How does a small protein grip a surface where greasy side chains lie among acidic ones? This site on an mRNA interferase from Cyanobacteriota poses that problem: covering hydrophobic groups is rewarding, but taking water from nearby charges is costly unless they find new partners. Our candidate is an 80-residue helical minibinder. All structures and binding outcomes here are computed predictions, and none has been measured.

Target: MTNPKRGEIWLVQLDPTRRQEIQKTRPGIVISSDIFTSIPMRMIIPVATWQPKFQNRPFMIPIPRTDQNGLDSDSAGNVLQVRSITTERFVRCLGKVSADVMQELLTGLIVCVDYNPEIK

Starting binder: GKLTNLEQFKKSAEEIKEAARKAGPKASPPENQQKLALALRRAVAEFGKKARAEGNEEEASKIDREFIKQHQEIMKLARQ

The predicted pose of the binder on its target:
């Protein structure tokens, strides 16, 4: 039974927009709380290879390649593309992001959802 | 004396707010709001990471809470 945990990076199958297209696997970072692991869904942030144009985008979080995270190259988490996917689409665990990277992803999410803890 | 990581983060946030105040209505376009948000997100990452590297988890937590406050304040200034 595949049981992705928060902080892990997995190769995931993302749905093509058309039924006959090549199934693409991409890395995705599990950000959902482990209190929900009995539910066969996870919230993930997709990973893309780093491009210099990302440096000016507050929703693109740098993720340098490390031995621990298993990425092939320096990358970015695209927080604006956060999505829920079924655990059936999780193919293989690549590794884990650091606590520092997880915190950057979460602060990026606060920006993306415009969280305001104060009521005026 | 030497500023703590939290104090350095607060100083960075004040500089970003001053930039938003000086820009006035020019801060409101979405591209300029994104620049302000990016600047603050980088500051929290920098000083949060330094605090954690020093083993100061309490300071790192305070920096994260301060980020939430400062983000709201900066976006309010940009949107007025």
């Amino acid at each position: 039974m595949t049981n992705p945990k928060r902080g892990e990076i997995w190769l995931v199958q993302l749905d093509p927009t058309r039924r006959q297209e090549i199934q693409k696997t991409r890395p995705g970072i599990v950000i959902s709380s482990d209190i929900f692991t009995s539910i066969p869904m996870r919230m993930i942030i997709p990973v893309a290879t780093w491009q210099p144009k990302f440096q000016n985008r507050p929703f693109m979080i740098p993720i340098p390649r490390t031995d621990q995270n298993g990425l092939d190259s320096d990358s970015a988490g695209n927080v604006l593309q956060v999505r829920s996917i079924t655990t059936e689409r999780f193919v293989r665990c690549l590794g884990k992001v650091s606590a520092d990277v997880m915190q950057e992803l979460l602060t990026g999410l606060i920006v993306c959802v415009d969280y305001n803890p104060e009521i005026k | 004396g030497k500023l703590t990581n939290l104090e350095q983060f607060k100083k960075s946030a004040e500089e970003i707010k001053e930039a938003a105040r000086k820009a006035g209505p020019k801060a409101s376009p979405p591209e300029n709001q994104q620049k302000l948000a990016l600047a603050l997100r980088r500051a929290v990452a920098e000083f949060g990471k330094k605090a954690r590297a020093e083993g100061n988890e309490e300071e790192a937590s305070k920096i994260d809470r301060e980020f939430i406050k400062q983000h709201q304040e900066i976006m309010k200034l940009a949107r007025q």

The binder meets the target with its second and third helices. Every substitution is in the binder, and each mutant is built on, and compared with, the best design so far.

## Mutant 1

Q: What do Arg42→Met and Ala45→Glu do in helix 2?

A: The calculation strongly disfavors them and finds no reliable pose. Arg42 originally hydrogen-bonds to the backbone of target Gln55, which methionine's side chain cannot do. Ala45 rests against target Glu104, where another acid would probably be repelled.

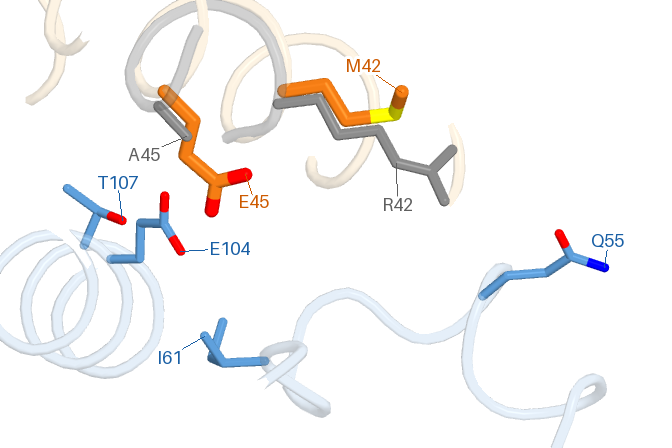
Arg42→Met and Ala45→Glu with target Gln55 and Glu104, showing old side chains in gray, new ones in orange and target residues in blue. Only one of the repeated predictions is pictured each time, with dashes for its possible hydrogen bonds; the text counts only contacts that most of the models share.

## Mutant 2

Q: How about Arg42→Lys with Ile68→Leu?

A: The pair underperforms badly in silico, leaving the pose uncertain. Lysine may miss the backbone of target Gln55, or leucine may fit poorly where Ile68, on helix 3, meets target Ile110, Tyr115 and Pro117. Similar chemistry does not guarantee similar shape.

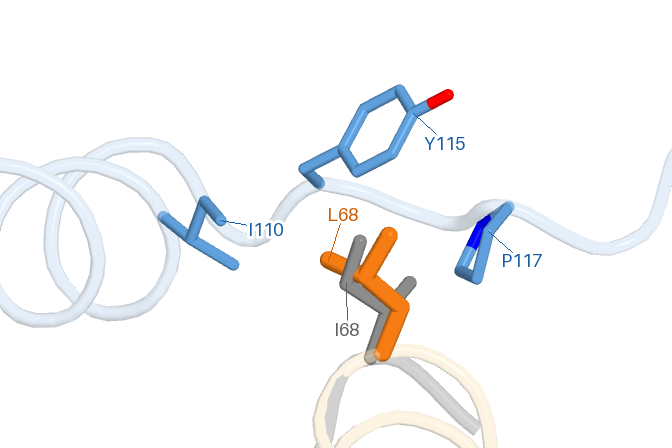
Ile68→Leu with target Ile110, Tyr115 and Pro117.

## Mutant 3

Q: What follows from Leu38→Met and Arg41→Asn?

A: The modelled interaction gets much weaker, with no dependable pose. Leu38 normally lies against target Asn56 and Pro58. Arg41 bonds to the target's Pro58 backbone, touches its Ile61 and pairs with its Glu104, probably too much for a short, neutral asparagine to cover.

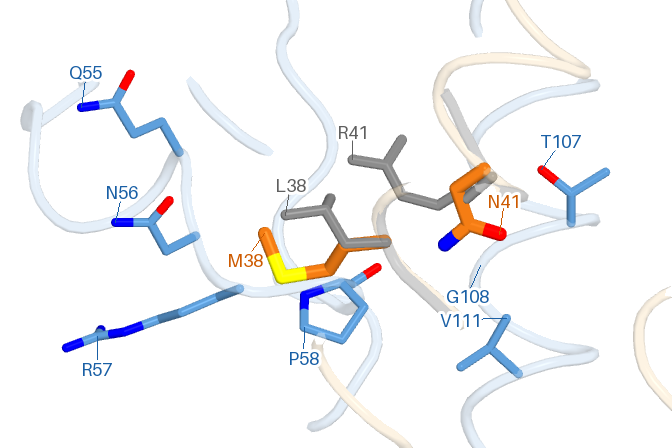
Leu38→Met and Arg41→Asn, overlaid on the earlier pose, with target Asn56 and Pro58.

## Mutant 4

Q: How do Ser12→Ala and Gln72→Thr fare?

A: They are favored by the calculation, and both are kept. Position 12, in helix 1, has no lasting target contact either way. Gln72 leans on target Asn116, whereas threonine only grazes that residue and its neighbors. These contacts do not explain the gain.

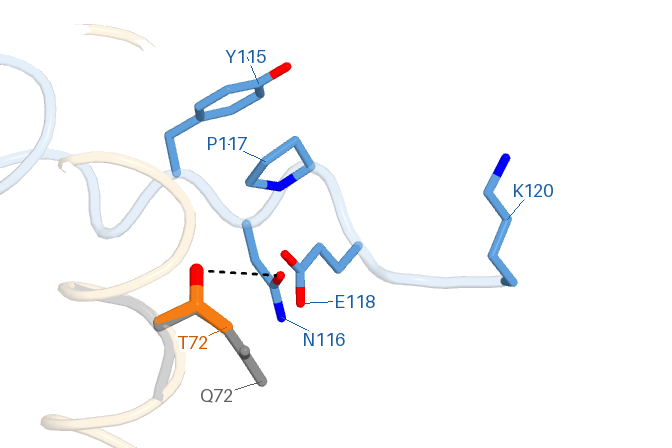
Gln72→Thr with target Tyr115, Asn116 and Pro117.

## Mutant 5

Q: What does Lys49→Arg do in helix 2?

A: This mutant is expected to be a much weaker binder. Lysine lies against target Asp100, while arginine leaves it for a salt bridge with target Glu104. The new ion pair may not repay the contact it replaces.

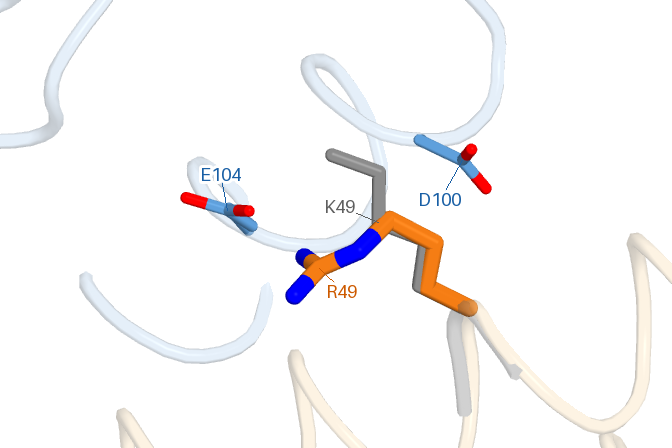
Lys49→Arg with target Asp100 and Glu104.

## Mutant 6

Q: And His71→Tyr, in helix 3?

A: It outperforms in silico and joins the best design so far. Tyrosine preserves histidine's contact with target Val111 and also touches and hydrogen-bonds to target Asp114. A ring tipped with a hydroxyl seems well suited to this border between hydrophobic and acidic surface.

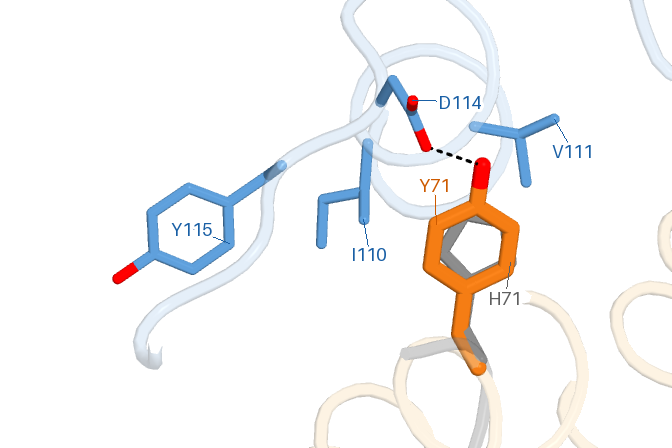
His71→Tyr with target Val111 and Asp114.

## Mutant 7

Q: What happens with Lys49→Asp and Phe67→Ile?

A: The modelled interaction weakens sharply, and no convincing pose emerges. Aspartate would bring negative charge toward target Asp100, while isoleucine removes the broad ring covering target Thr107 and Ile110. Either could be responsible.

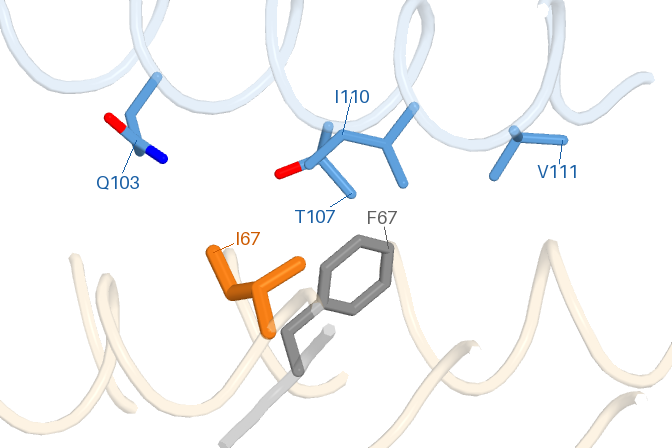
Phe67→Ile with target Thr107 and Ile110.

## Mutant 8

Q: How does helix 3 respond to Asp64→Leu and Arg79→Gly?

A: The pair is heavily disfavored by the calculation. Leucine gives up a hydrogen bond to target Gln103 and merely brushes the surface, while glycine loses the salt bridge to target Asp114. Binder Thr72 also leaves target Glu118, which it touches in the best design so far. The missing polar links are plausible causes.

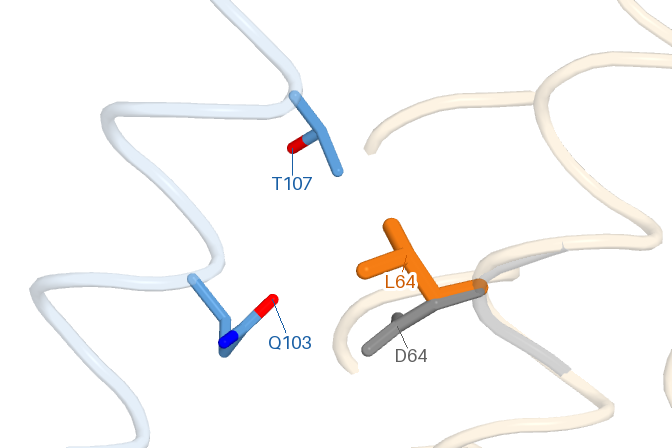
Asp64→Leu with target Gln103 and Thr107.

## Mutant 9

Q: What does Lys49→Arg do now that the binder carries Tyr71?

A: The modelled interaction is essentially unchanged, so lysine stays. Arginine again pairs with target Glu104, but now also holds on to target Asp100. That may explain the difference from mutant 5, and it suggests that a substitution's effect depends on its background.

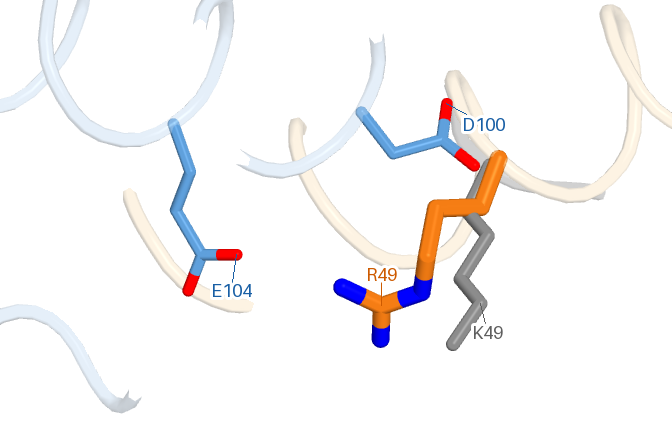
Lys49→Arg beside target Asp100 and Glu104.

## Mutant 10

Q: What about Val44→Arg with the reversal Thr72→Gln?

A: The mutant underperforms by a wide margin in silico. Arginine retains valine's contact with target Thr107 and adds a salt bridge to target Glu104, while glutamine touches target Asn116 and hydrogen-bonds to target Glu118. However, binder Ala45 loses contact with target Glu104, so the larger side chains may disturb a close fit.

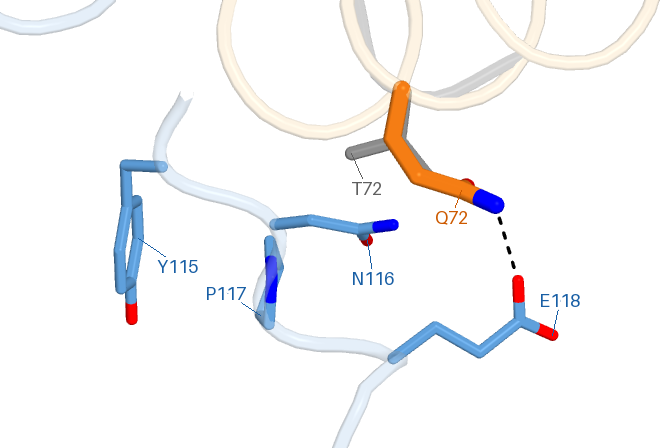
Thr72→Gln with target Asn116 and Glu118.

## Mutant 11

Q: Where do Tyr71→Leu and Thr72→Ser lead?

A: To a much weaker predicted binder. Leucine still touches target Val111 but loses tyrosine's hold on target Asp114. Serine trades contact with target Glu118 for a hydrogen bond to target Asn116, which apparently cannot make up the difference.

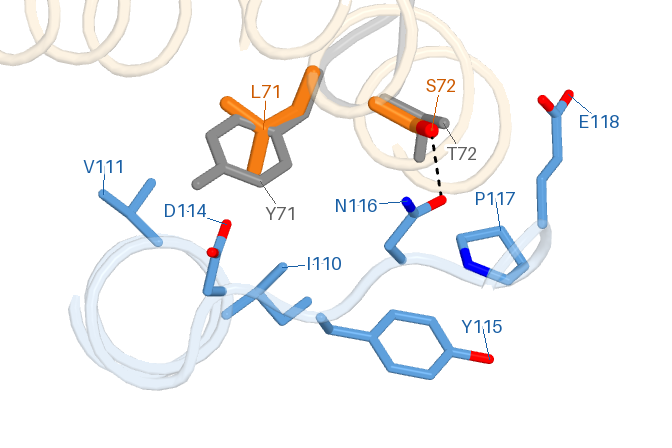
Tyr71→Leu and Thr72→Ser with target Val111, Asp114, Asn116 and Glu118.

## Mutant 12

Q: What is the effect of Ala37→Gly and Val44→Lys?

A: They are strongly disfavored by the calculation, with no trustworthy pose. Ala37 only skims target Val111, but glycine could loosen helix 2. Lysine puts a long, charged chain where compact valine meets target Thr107.

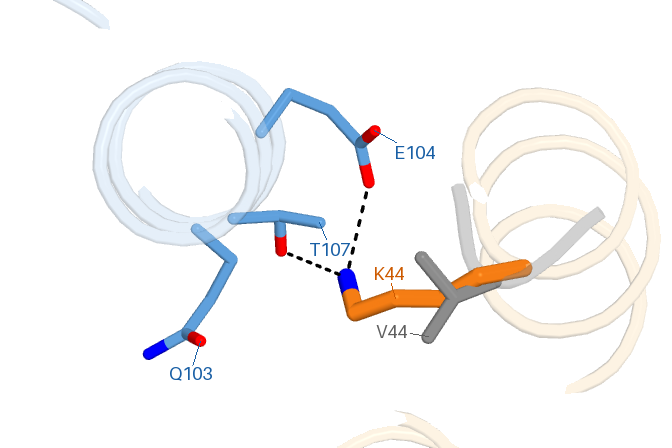
Val44→Lys with target Gln103, Glu104 and Thr107.

## Mutant 13

Q: How do Gln34→Asp and Arg41→Phe perform?

A: They underperform severely in silico, and the binder's placement becomes uncertain. Both original residues engage target Pro58. Aspartate shortens the reach of position 34, and phenylalanine's ring cannot supply arginine's hydrogen bond to the target backbone.

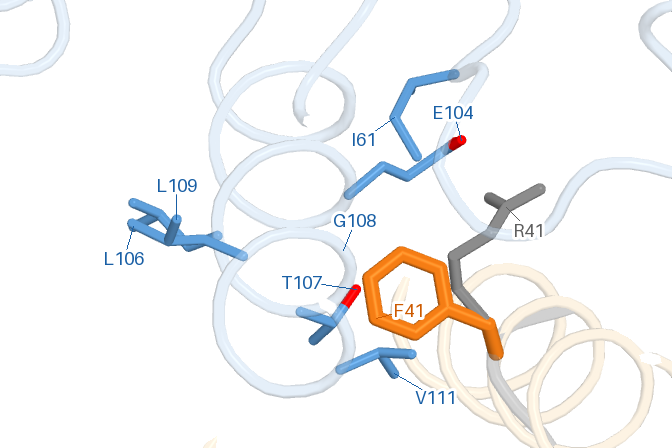
Arg41→Phe, overlaid on the earlier pose, with target Ile61, Glu104 and Thr107.

## Mutant 14

Q: What does the charge reversal Lys62→Glu do?

A: The calculation is about indifferent, and the substitution is not kept. Neither side chain at this helix 3 position makes lasting contact with the target, which probably explains the tolerance.

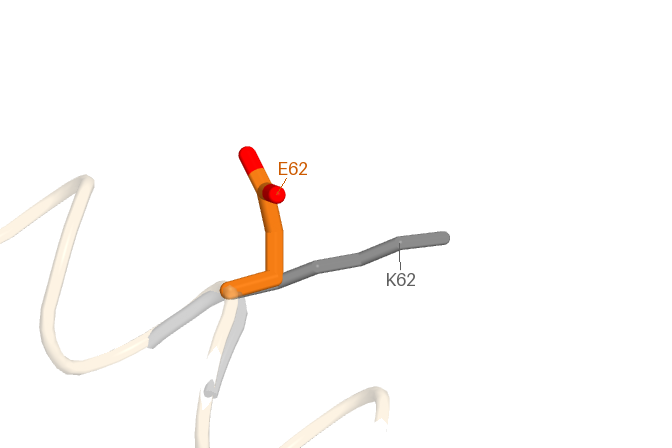
Lys62→Glu, with no target residue near enough to draw.

## Mutant 15

Q: What comes of Phe67→Gly and Arg79→Tyr?

A: A far weaker binder is expected, and the pose is unresolved. Glycine removes the ring lying on target Thr107 and Ile110 and may destabilize helix 3. Tyrosine lacks the charge to form a salt bridge with target Asp114.

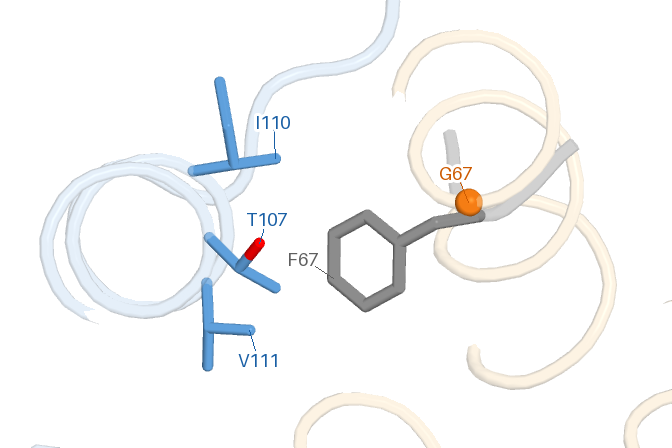
Phe67→Gly with target Thr107, Ile110 and Val111.

## Mutant 16

Q: And if Leu38→Asp accompanies Arg41→Phe?

A: The modelled interaction gets far weaker, without a credible pose. Arginine's hydrogen bonding is again removed, and a charge replaces the leucine against target Asn56 and Pro58, where shedding water would likely be costly.

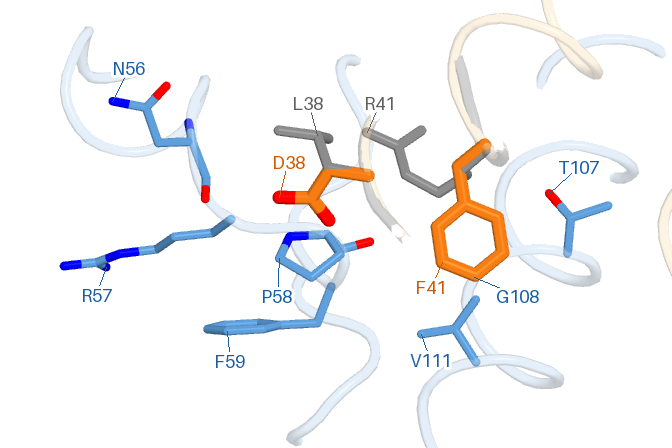
Leu38→Asp and Arg41→Phe, overlaid on the earlier pose, with target Asn56 and Pro58.

## Mutant 17

Q: What do Asn56→Asp and Asp64→Asn do together?

A: The calculation favors them, and both are carried forward. Binder position 56 sits in a loop, without persistent target contact before or after. Position 64 hydrogen-bonds to target Gln103 either way, so the contacts leave the gain unexplained. Removing a charge near an acidic surface might help, but neither substitution is tested alone.

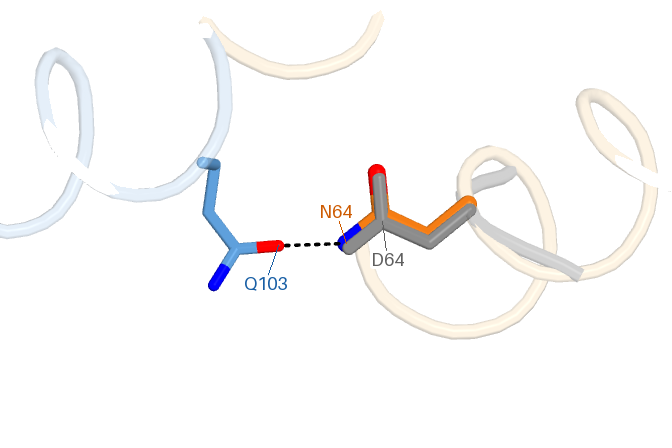
Asp64→Asn with target Gln103.

## Mutant 18

Q: How do Arg41→Gln and Thr72→Arg turn out?

A: They underperform greatly in silico. By now Arg41 bonds to the backbones of target Pro58 and Met60 and touches target Ile61. Glutamine keeps the Pro58 bond and reaches target Val111, but loses the other partners. Arg72 shifts from target Glu118 to Asn116, and binder Leu38 slips off target Pro58. A looser grip around that proline may contribute.

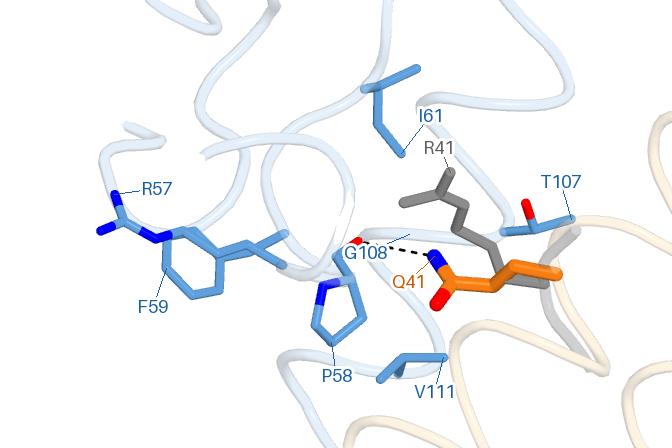
Arg41→Gln with target Pro58, Ile61 and Val111.

## What this target wants

The best design overall is: GKLTNLEQFKKAAEEIKEAARKAGPKASPPENQQKLALALRRAVAEFGKKARAEGDEEEASKINREFIKQYTEIMKLARQ

It carries Ser12→Ala, Asn56→Asp, Asp64→Asn, His71→Tyr and Gln72→Thr. Its interface is confidently modelled, and it is expected to be a much stronger binder than the starting design.

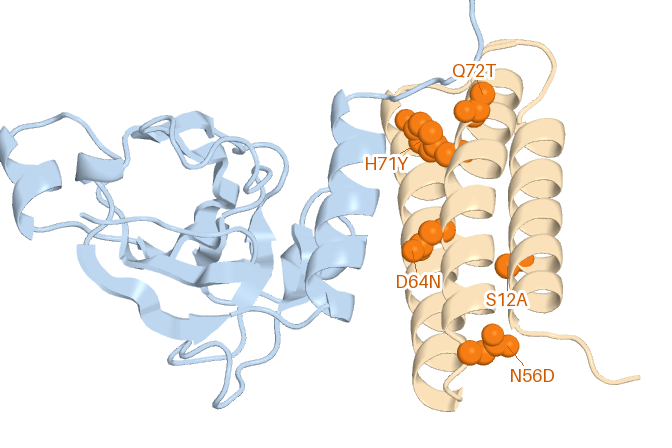
The final complex, with the target in pale blue, the binder in pale orange and the substituted side chains as orange spheres.

On binder helix 2, the predictions favor arginines at 41 and 42, which hydrogen-bond to the target backbone, with Gln34 and Leu38 against target Pro58. Compact Val44 and Ala45 fit against target Thr107 and Glu104, and positive side chains at 49 and 52 face target Asp100.

On helix 3, they favor hydrophobic Phe67 and Ile68 around target Ile110, flanked by polar links from Asn64 to target Gln103 and from Tyr71 and Arg79 to target Asp114. Threonine is retained at 72, but Tyr71 is the only gain traced to a single substitution.

The predictions disfavor designs that replace Arg41 or Phe67, put long charged chains at 44, or introduce acids at 38, 45 or 49, although these warnings all come from paired substitutions. Overall, they favor covering the hydrophobic patch and pairing the polar groups around it without displacing existing contacts.